Tuning an antibody Fv against a Sphingobium STAS/SEC14 domain-containing protein

The surface this antibody covers on the Sphingobium STAS/SEC14 domain-containing protein combines a helix bearing exposed leucine and methionine side chains with neighbouring loops and several charged residues. At the start, the heavy chain lies over the helix and one loop, while the light chain meets mainly the charged border.

Target sequence: MLLAEVRVAYDSDAAIVRCSLKGLLTPEVVEKYERSLQQEVALARQKSPRVRMLFDSGEGLVQPAEIVKRLREVGDRVRRPGDRLAVVAGSALLKMQAERTTDAQNDEQVFRSVADAEAWLKS

Starting antibody: VH: EVQLQQSGPELVQPGASVKISCKTSGYTFEYYDMHWVKQSHGKSLEWIGGIIPQNGFTSYKQSFKDKATLTVDKSSSTAYMELNSLTSEDSAVYYCATSKFDYWGQGTLVTVSA VL: DILLTQSPAILSVSPGERVSFSCRASQSVSDQLHWFQQRINGSPRLLIEYADNLASGIPSRFSGSGSGTDFTLTINSVESEDIADYYCQQDYSDTITFGSGTKLEIK

Predicted complex (target, then binder):
Amino acid sequence: MLLAEVRVAYDSDAAIVRCSLKGLLTPEVVEKYERSLQQEVALARQKSPRVRMLFDSGEGLVQPAEIVKRLREVGDRVRRPGDRLAVVAGSALLKMQAERTTDAQNDEQVFRSVADAEAWLKS
Amino acid sequence: EVQLQQSGPELVQPGASVKISCKTSGYTFEYYDMHWVKQSHGKSLEWIGGIIPQNGFTSYKQSFKDKATLTVDKSSSTAYMELNSLTSEDSAVYYCATSKFDYWGQGTLVTVSA
Amino acid sequence: DILLTQSPAILSVSPGERVSFSCRASQSVSDQLHWFQQRINGSPRLLIEYADNLASGIPSRFSGSGSGTDFTLTINSVESEDIADYYCQQDYSDTITFGSGTKLEIK
């Protein structure tokens, strides 16, 4: 049984709100994640109106479609124009699938590594 | 215990098609990608493509897009690869492997006779 | 496609010796480089993931290092059961690729 977890923290040194997940998420864990994300984004907005977010989706688990939809809805509720979101995908196939939904947007991009995601967020 | 059990060897004529199965057990099939890899005799490994069992999303190496078709049957936890229009260059061992390549099938030998 | 070049093609060493395998990527793959062992008539076996993380069940004599374009797999004291072909693999790009392989022989 995989323990479900999403960690959220504003990294004031990098000026990035960092999110990471482990395990197979449930709606209850996603609700906790949204509350934590709102708090950390509020902290980030005290420093800048434009928020940089990094979501590390962890190691290769394919979340249920309903969970993926809930996660996107959380992101949409929190983001404002000018924010940036970098998503680190857990597998090459997951990255390729995710890129199909982001091809027209420059405020969200998908990466395979945290280092590439950070470089993009800071560019 | 995770197991990937592939169908047995195939001896086929040029121009034929073959469908290789990869039956999985010991893990939840829908939570992980499945990949297929070709290994010609005495040669390196070549990625063919992969499939996300949950929704059927596939991606292929360009050279295999017209050669291979990946499918799954979620009810039986089985992945399939069909190879069409076989030639002698398709003679190889074919493997299925999980998303991190940490579990592999035993391989399926395909021999295309002249 | 990202080309992975392994050198040398053949390594021949005595039992107990330290041996290193080289893999060079044609462009950066960050840390997304993995190592596999394949014994004769066997399936590939994952040894190292993400350049330097030992896979489950793999003996500690195996280690990996590197990032970007240059990667090394090391066996610090070769045993007879290590006779195999060794491959690097990247899954950083949209097309997964494997290296050409290095054959390990024991004298």

Structures and outcomes here are all computed predictions, and none has been measured in a laboratory. Numbering runs sequentially along each chain, with antibody residues marked heavy or light and all others belonging to the target. Each mutant is made from and compared with the parent, the best design so far.

1. What do heavy Y31N and D33E do together? They are predicted to boost binding, and this mutant becomes the parent. Heavy Asn31 gives up the tyrosine's contact with Leu61 but adds a second hydrogen bond to the Val62 backbone. The longer heavy Glu33 still bonds to Ser91 and rests against Leu93. Either mutation could be responsible.

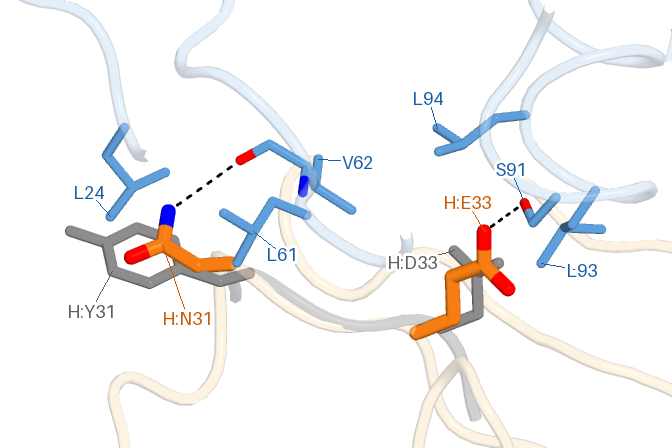
Heavy Y31N and D33E near Leu61, Val62, Ser91 and Leu93, with old side chains gray, new ones orange and target residues blue. In every panel, a dashed line is a polar contact in that particular model; the text counts only contacts that most of the models share.

2. How does heavy I52M fare with light E49D? Predicted binding is reduced, so the parent stays. Heavy Met52 reaches Leu94 but loses Val62, suggesting that branched isoleucine fits this hydrophobic spot better. The light framework mutation removes a close approach to the like-charged Glu59, yet any relief is insufficient.

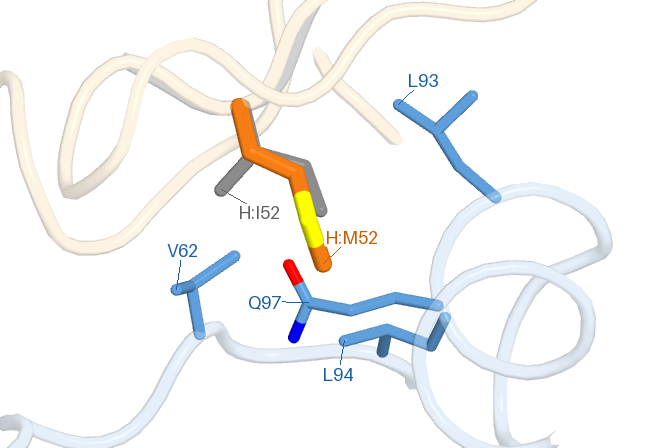
Heavy I52M among target Val62, Leu93, Leu94 and Gln97.

3. What is the effect of heavy Y32D? It is predicted to be neutral and is not kept. The tyrosine leans on Leu61, whereas the aspartate only grazes Val62, so the ring appears dispensable.

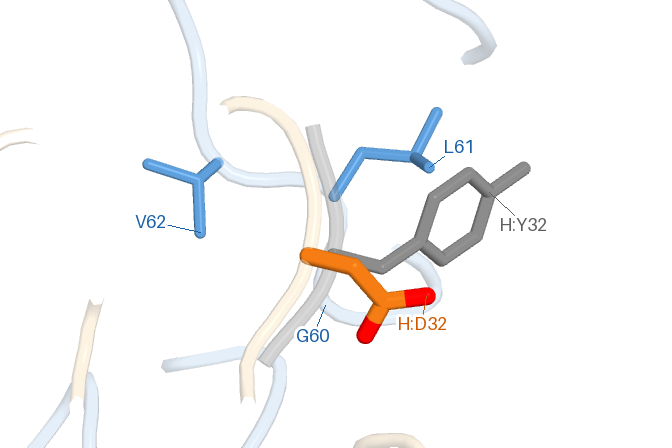
Heavy Y32D beside target Gly60, Leu61 and Val62.

4. What happens with light Q32W and D91N? The pair is expected to reduce affinity and is dropped. Light Trp32 keeps the contact with Arg112 and adds Gly90. Light Asn91 retains a backbone hydrogen bond to Arg112 but, being uncharged, loses the salt bridge, which may outweigh the extra packing.

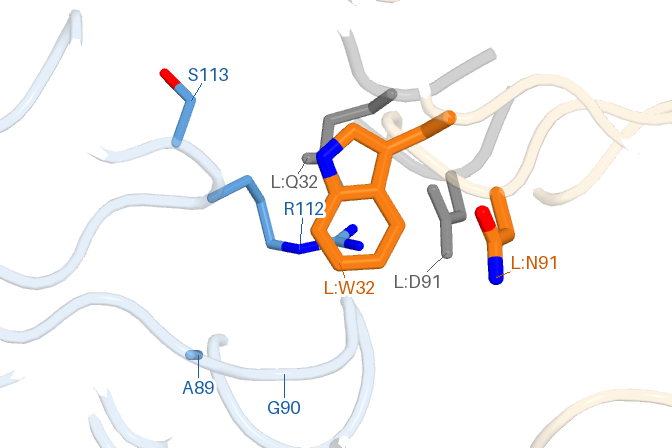
Light Q32W and D91N around target Gly90 and Arg112.

5. What comes of combining heavy F57G and S59W? This mutant is predicted to be strongly deleterious and is discarded. In the parent, heavy Phe57 spreads across Leu93, Met96, Gln97 and Arg100, and heavy Ser59 touches Met96. The mutant cannot be placed reliably on the target, so lost packing from glycine and crowding by tryptophan are only possible explanations.

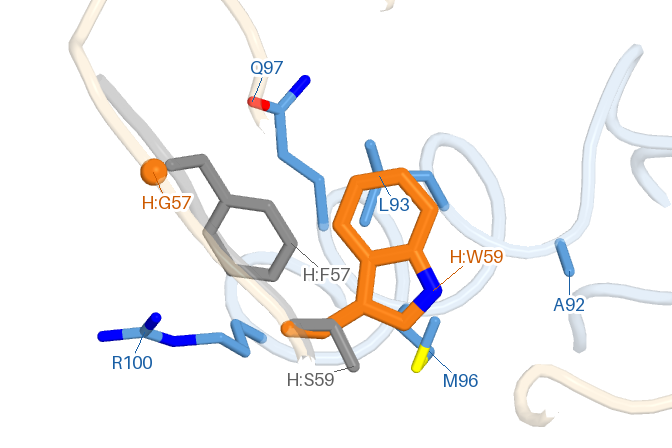
Heavy F57G and S59W laid onto the parent's pose, near target Leu93, Met96 and Arg100.

6. How about heavy I52L with F57S? These are predicted to diminish binding, and the parent stands. Heavy Leu52 loses Val62, while heavy Ser57 trades the ring's broad contact with the helix for a hydrogen bond to Arg100. The bond from heavy Asn55 to Gln97 also disappears. A small polar group seems a poor substitute for hydrophobic coverage here.

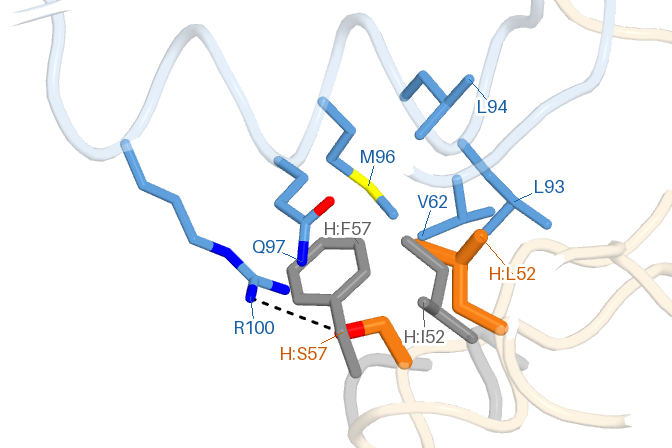
Heavy I52L and F57S facing target Val62, Leu93, Gln97 and Arg100.

7. Where do heavy N31S and N55F lead? Predicted binding is essentially unchanged, and neither is retained. Heavy Ser31 loses the extra bond to the Val62 backbone. Heavy Phe55 exchanges a hydrogen bond to Gln97 for packing against Val62, Ala65 and Gln97, and heavy Gln54 loses its bond to Gln63. Gains and losses may cancel.

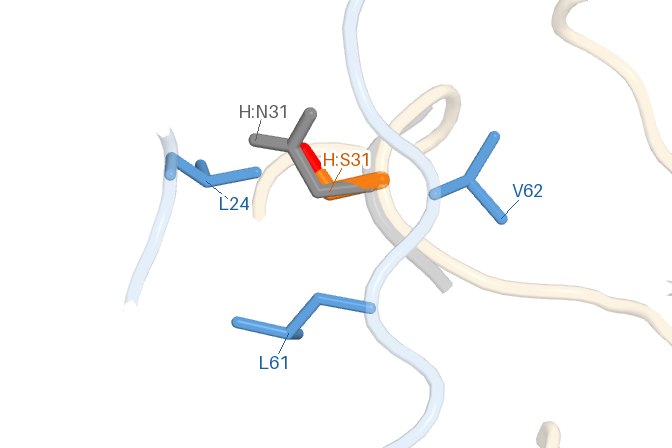
Heavy N31S next to target Leu24, Leu61 and Val62.

8. What follows from heavy G50D and light Y50L? The combination is predicted to be deleterious and is set aside. Heavy Asp50 presses a charge against Leu93, which glycine hardly reaches, probably at a cost in lost hydration. Light Leu50 also gives up the tyrosine's faint contacts with Glu59 and Gly90.

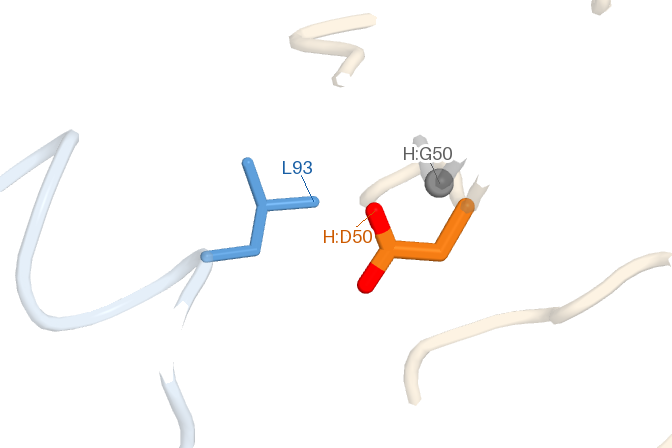
Heavy G50D beside target Leu93.

9. How does the interface respond to heavy E33H and G50M? Predicted binding is greatly reduced, so both are dropped. No dependable bound structure emerges. In the parent, heavy Glu33 bonds to Ser91 and both positions lie by Leu93, so bulkier replacements might disrupt that bond or crowd the leucine.

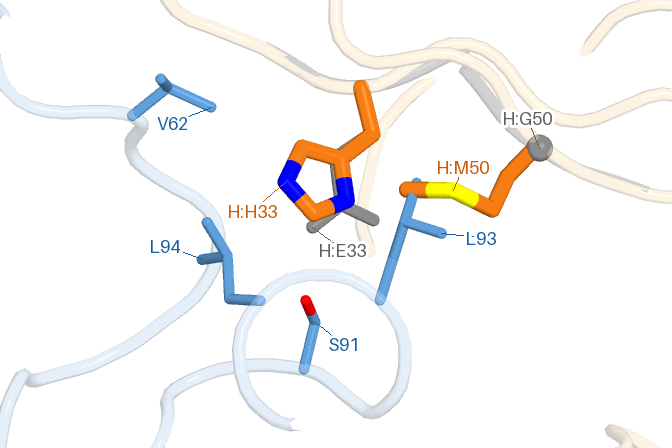
Heavy E33H and G50M laid onto the parent's pose, near target Ser91 and Leu93.

10. What do heavy H35M and light S93W bring? They are expected to reduce affinity sharply, and the parent remains. Before and after, heavy position 35 only brushes Leu93 and light position 93 only brushes Ala92. The contacts do not explain this loss.

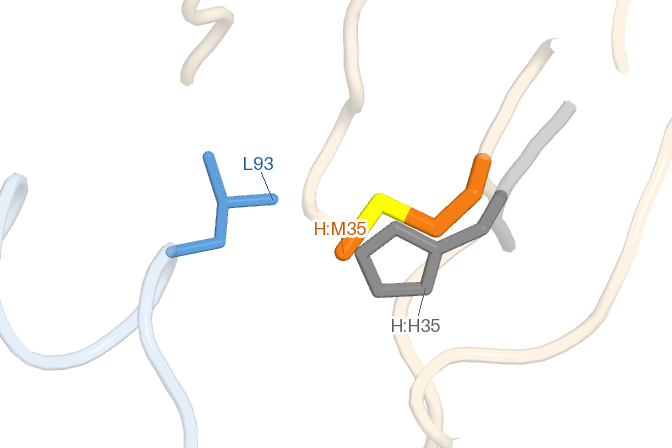
Heavy H35M near target Leu93.

11. What if heavy E33A is paired with F57N? The pair is predicted to diminish binding severely and is rejected. Its placement on the target is uncertain. Alanine cannot make the glutamate's hydrogen bond to Ser91, and asparagine lacks the ring that covers the helix, so two supports are plausibly removed at once.

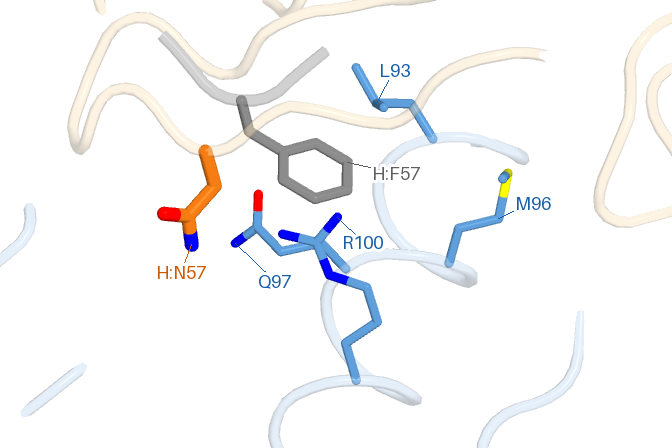
Heavy F57N with target Leu93, Met96, Gln97 and Arg100.

12. How do heavy S59F and light S30N compare with the parent? Predicted binding is reduced, and neither goes forward. Heavy Phe59 touches Met96 as the serine does, while light Asn30 turns a marginal contact into hydrogen bonds with Ser113 and Asp116. These apparent gains leave the result unexplained, though heavy position 59 may tolerate bulk poorly.

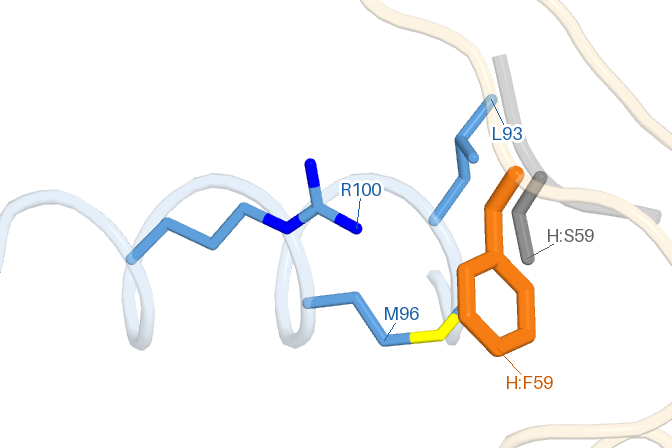
Heavy S59F alongside target Leu93, Met96 and Arg100.

13. What does heavy N55S do alone? It is expected to enhance affinity and joins the parent. The shorter serine preserves the hydrogen bond to Gln97, and heavy Ile52 now reaches Leu94. The loop may settle more snugly, although that same contact also appears in the neutral seventh mutant.

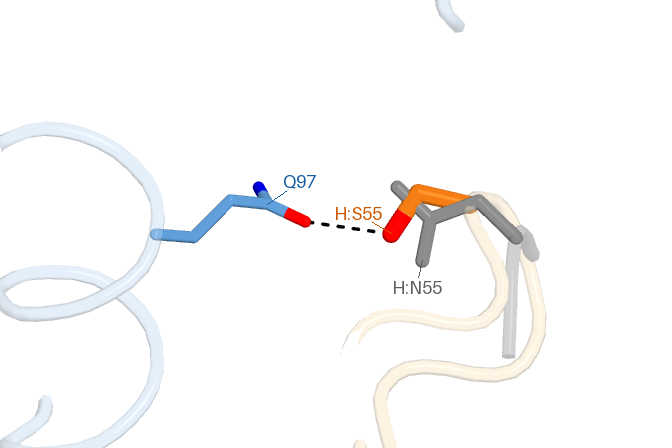
Heavy N55S beside target Gln97.

14. What results from heavy Y32R with light Q32T? Predicted binding is improved, and both are carried forward. Heavy Arg32 leaves Leu61 and scarcely meets Val62, and heavy Lys100 loses its salt bridge to Glu59. Light Thr32 still lies against Arg112 without the glutamine's hydrogen bonds, but light Tyr50 now bonds to Arg112 and the Gly90 backbone, and light Ser30 to Ser113. The smaller threonine may make room for these neighbours, though neither mutation is tested alone.

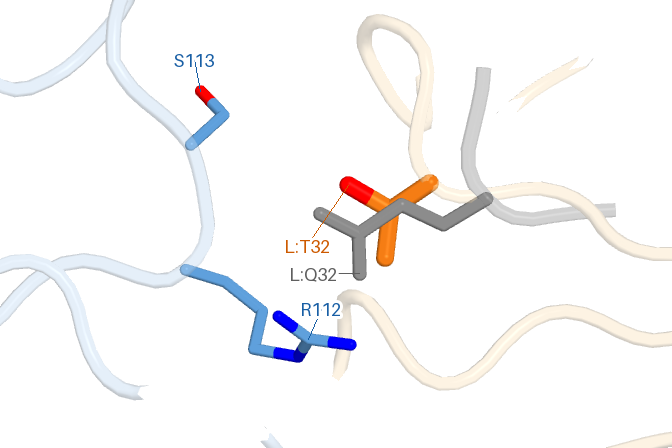
Light Q32T next to target Arg112 and Ser113.

15. How do heavy E33L and light D94Y perform? They are predicted to be deleterious and are not kept. Heavy Leu33 adds contact with Leu94 but cannot bond to Ser91. Light Tyr94 replaces the salt bridge to Lys95 with hydrogen bonds to Lys95 and Glu99. The original polar pairings may be worth more than the added packing and the relief of repulsion near Glu99.

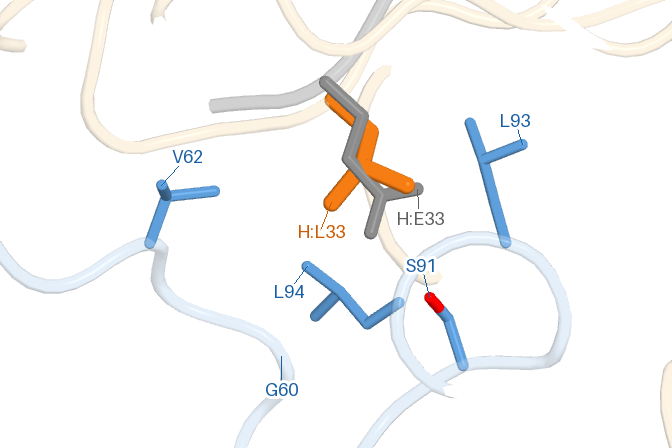
Heavy E33L among target Val62, Ser91, Leu93 and Leu94.

16. What does the charge reversal light D91R do? It is expected to reduce affinity, leaving the parent in place. The arginine keeps the backbone hydrogen bond to Arg112 but forms its salt bridge with Glu59 instead. Light Thr32 loses Arg112, and light Ser30 loses its bond to Ser113. Together with the fourth mutant, this suggests that Arg112 prefers an acidic partner here.

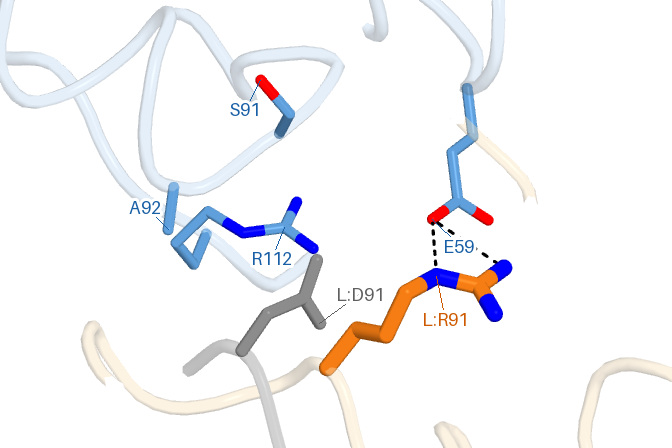
Light D91R with target Glu59 and Arg112.

17. What about heavy I52F with F57S? Predicted binding is greatly reduced, and the mutant is discarded. Heavy Phe52 meets the same residues as isoleucine, but heavy Ser57 hardly reaches Arg100, and heavy Asn31 and heavy Gln54 lose hydrogen bonds to the Val62 and Gln63 backbone. The larger residue may displace its neighbours while serine leaves the helix uncovered.

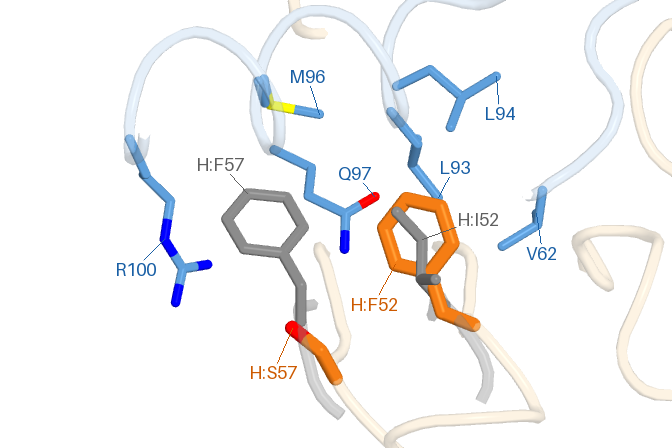
Heavy I52F and F57S facing target Val62, Leu93, Met96 and Arg100.

The best design carries heavy Y31N, Y32R, D33E and N55S with light Q32T, and its predicted binding is greatly improved over the start, with a confidently modelled interface.

Final antibody: VH: EVQLQQSGPELVQPGASVKISCKTSGYTFENREMHWVKQSHGKSLEWIGGIIPQSGFTSYKQSFKDKATLTVDKSSSTAYMELNSLTSEDSAVYYCATSKFDYWGQGTLVTVSA VL: DILLTQSPAILSVSPGERVSFSCRASQSVSDTLHWFQQRINGSPRLLIEYADNLASGIPSRFSGSGSGTDFTLTINSVESEDIADYYCQQDYSDTITFGSGTKLEIK

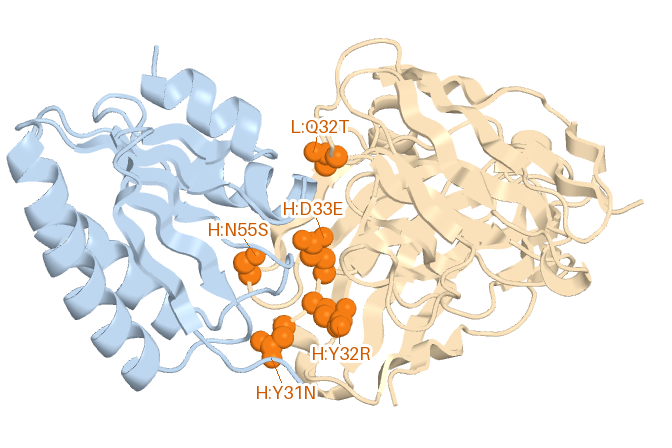
The whole final complex, with the target pale blue, the antibody pale orange and side chains that differ from the start as orange spheres.

Against this target, the predictions favor a hydrophobic centre bordered by specific polar pairings. A branched isoleucine at heavy 52 and an aromatic ring at heavy 57 cover Val62 and the helix around Leu93 and Met96. Every mutant altering either fares worse, although each carries a second mutation. Around them, the favored design uses heavy Glu33 to bond with Ser91, heavy Asn31 and heavy Gln54 to hold the backbone from Val62 to Ala65, and a small heavy Ser55 to meet Gln97. On the light chain, it places an acid at 91 against Arg112, supported by light Thr32 and light Tyr50, while light Tyr92 meets Asp116 and light Asp94 pairs with Lys95.

The predictions argue most directly against a positive charge at light 91. On the weaker evidence of paired mutations, they also discourage removing the heavy 57 ring or the heavy 33 acid, enlarging heavy 50 or 59, and assuming that marginal positions such as heavy 35 and light 93 are free to change.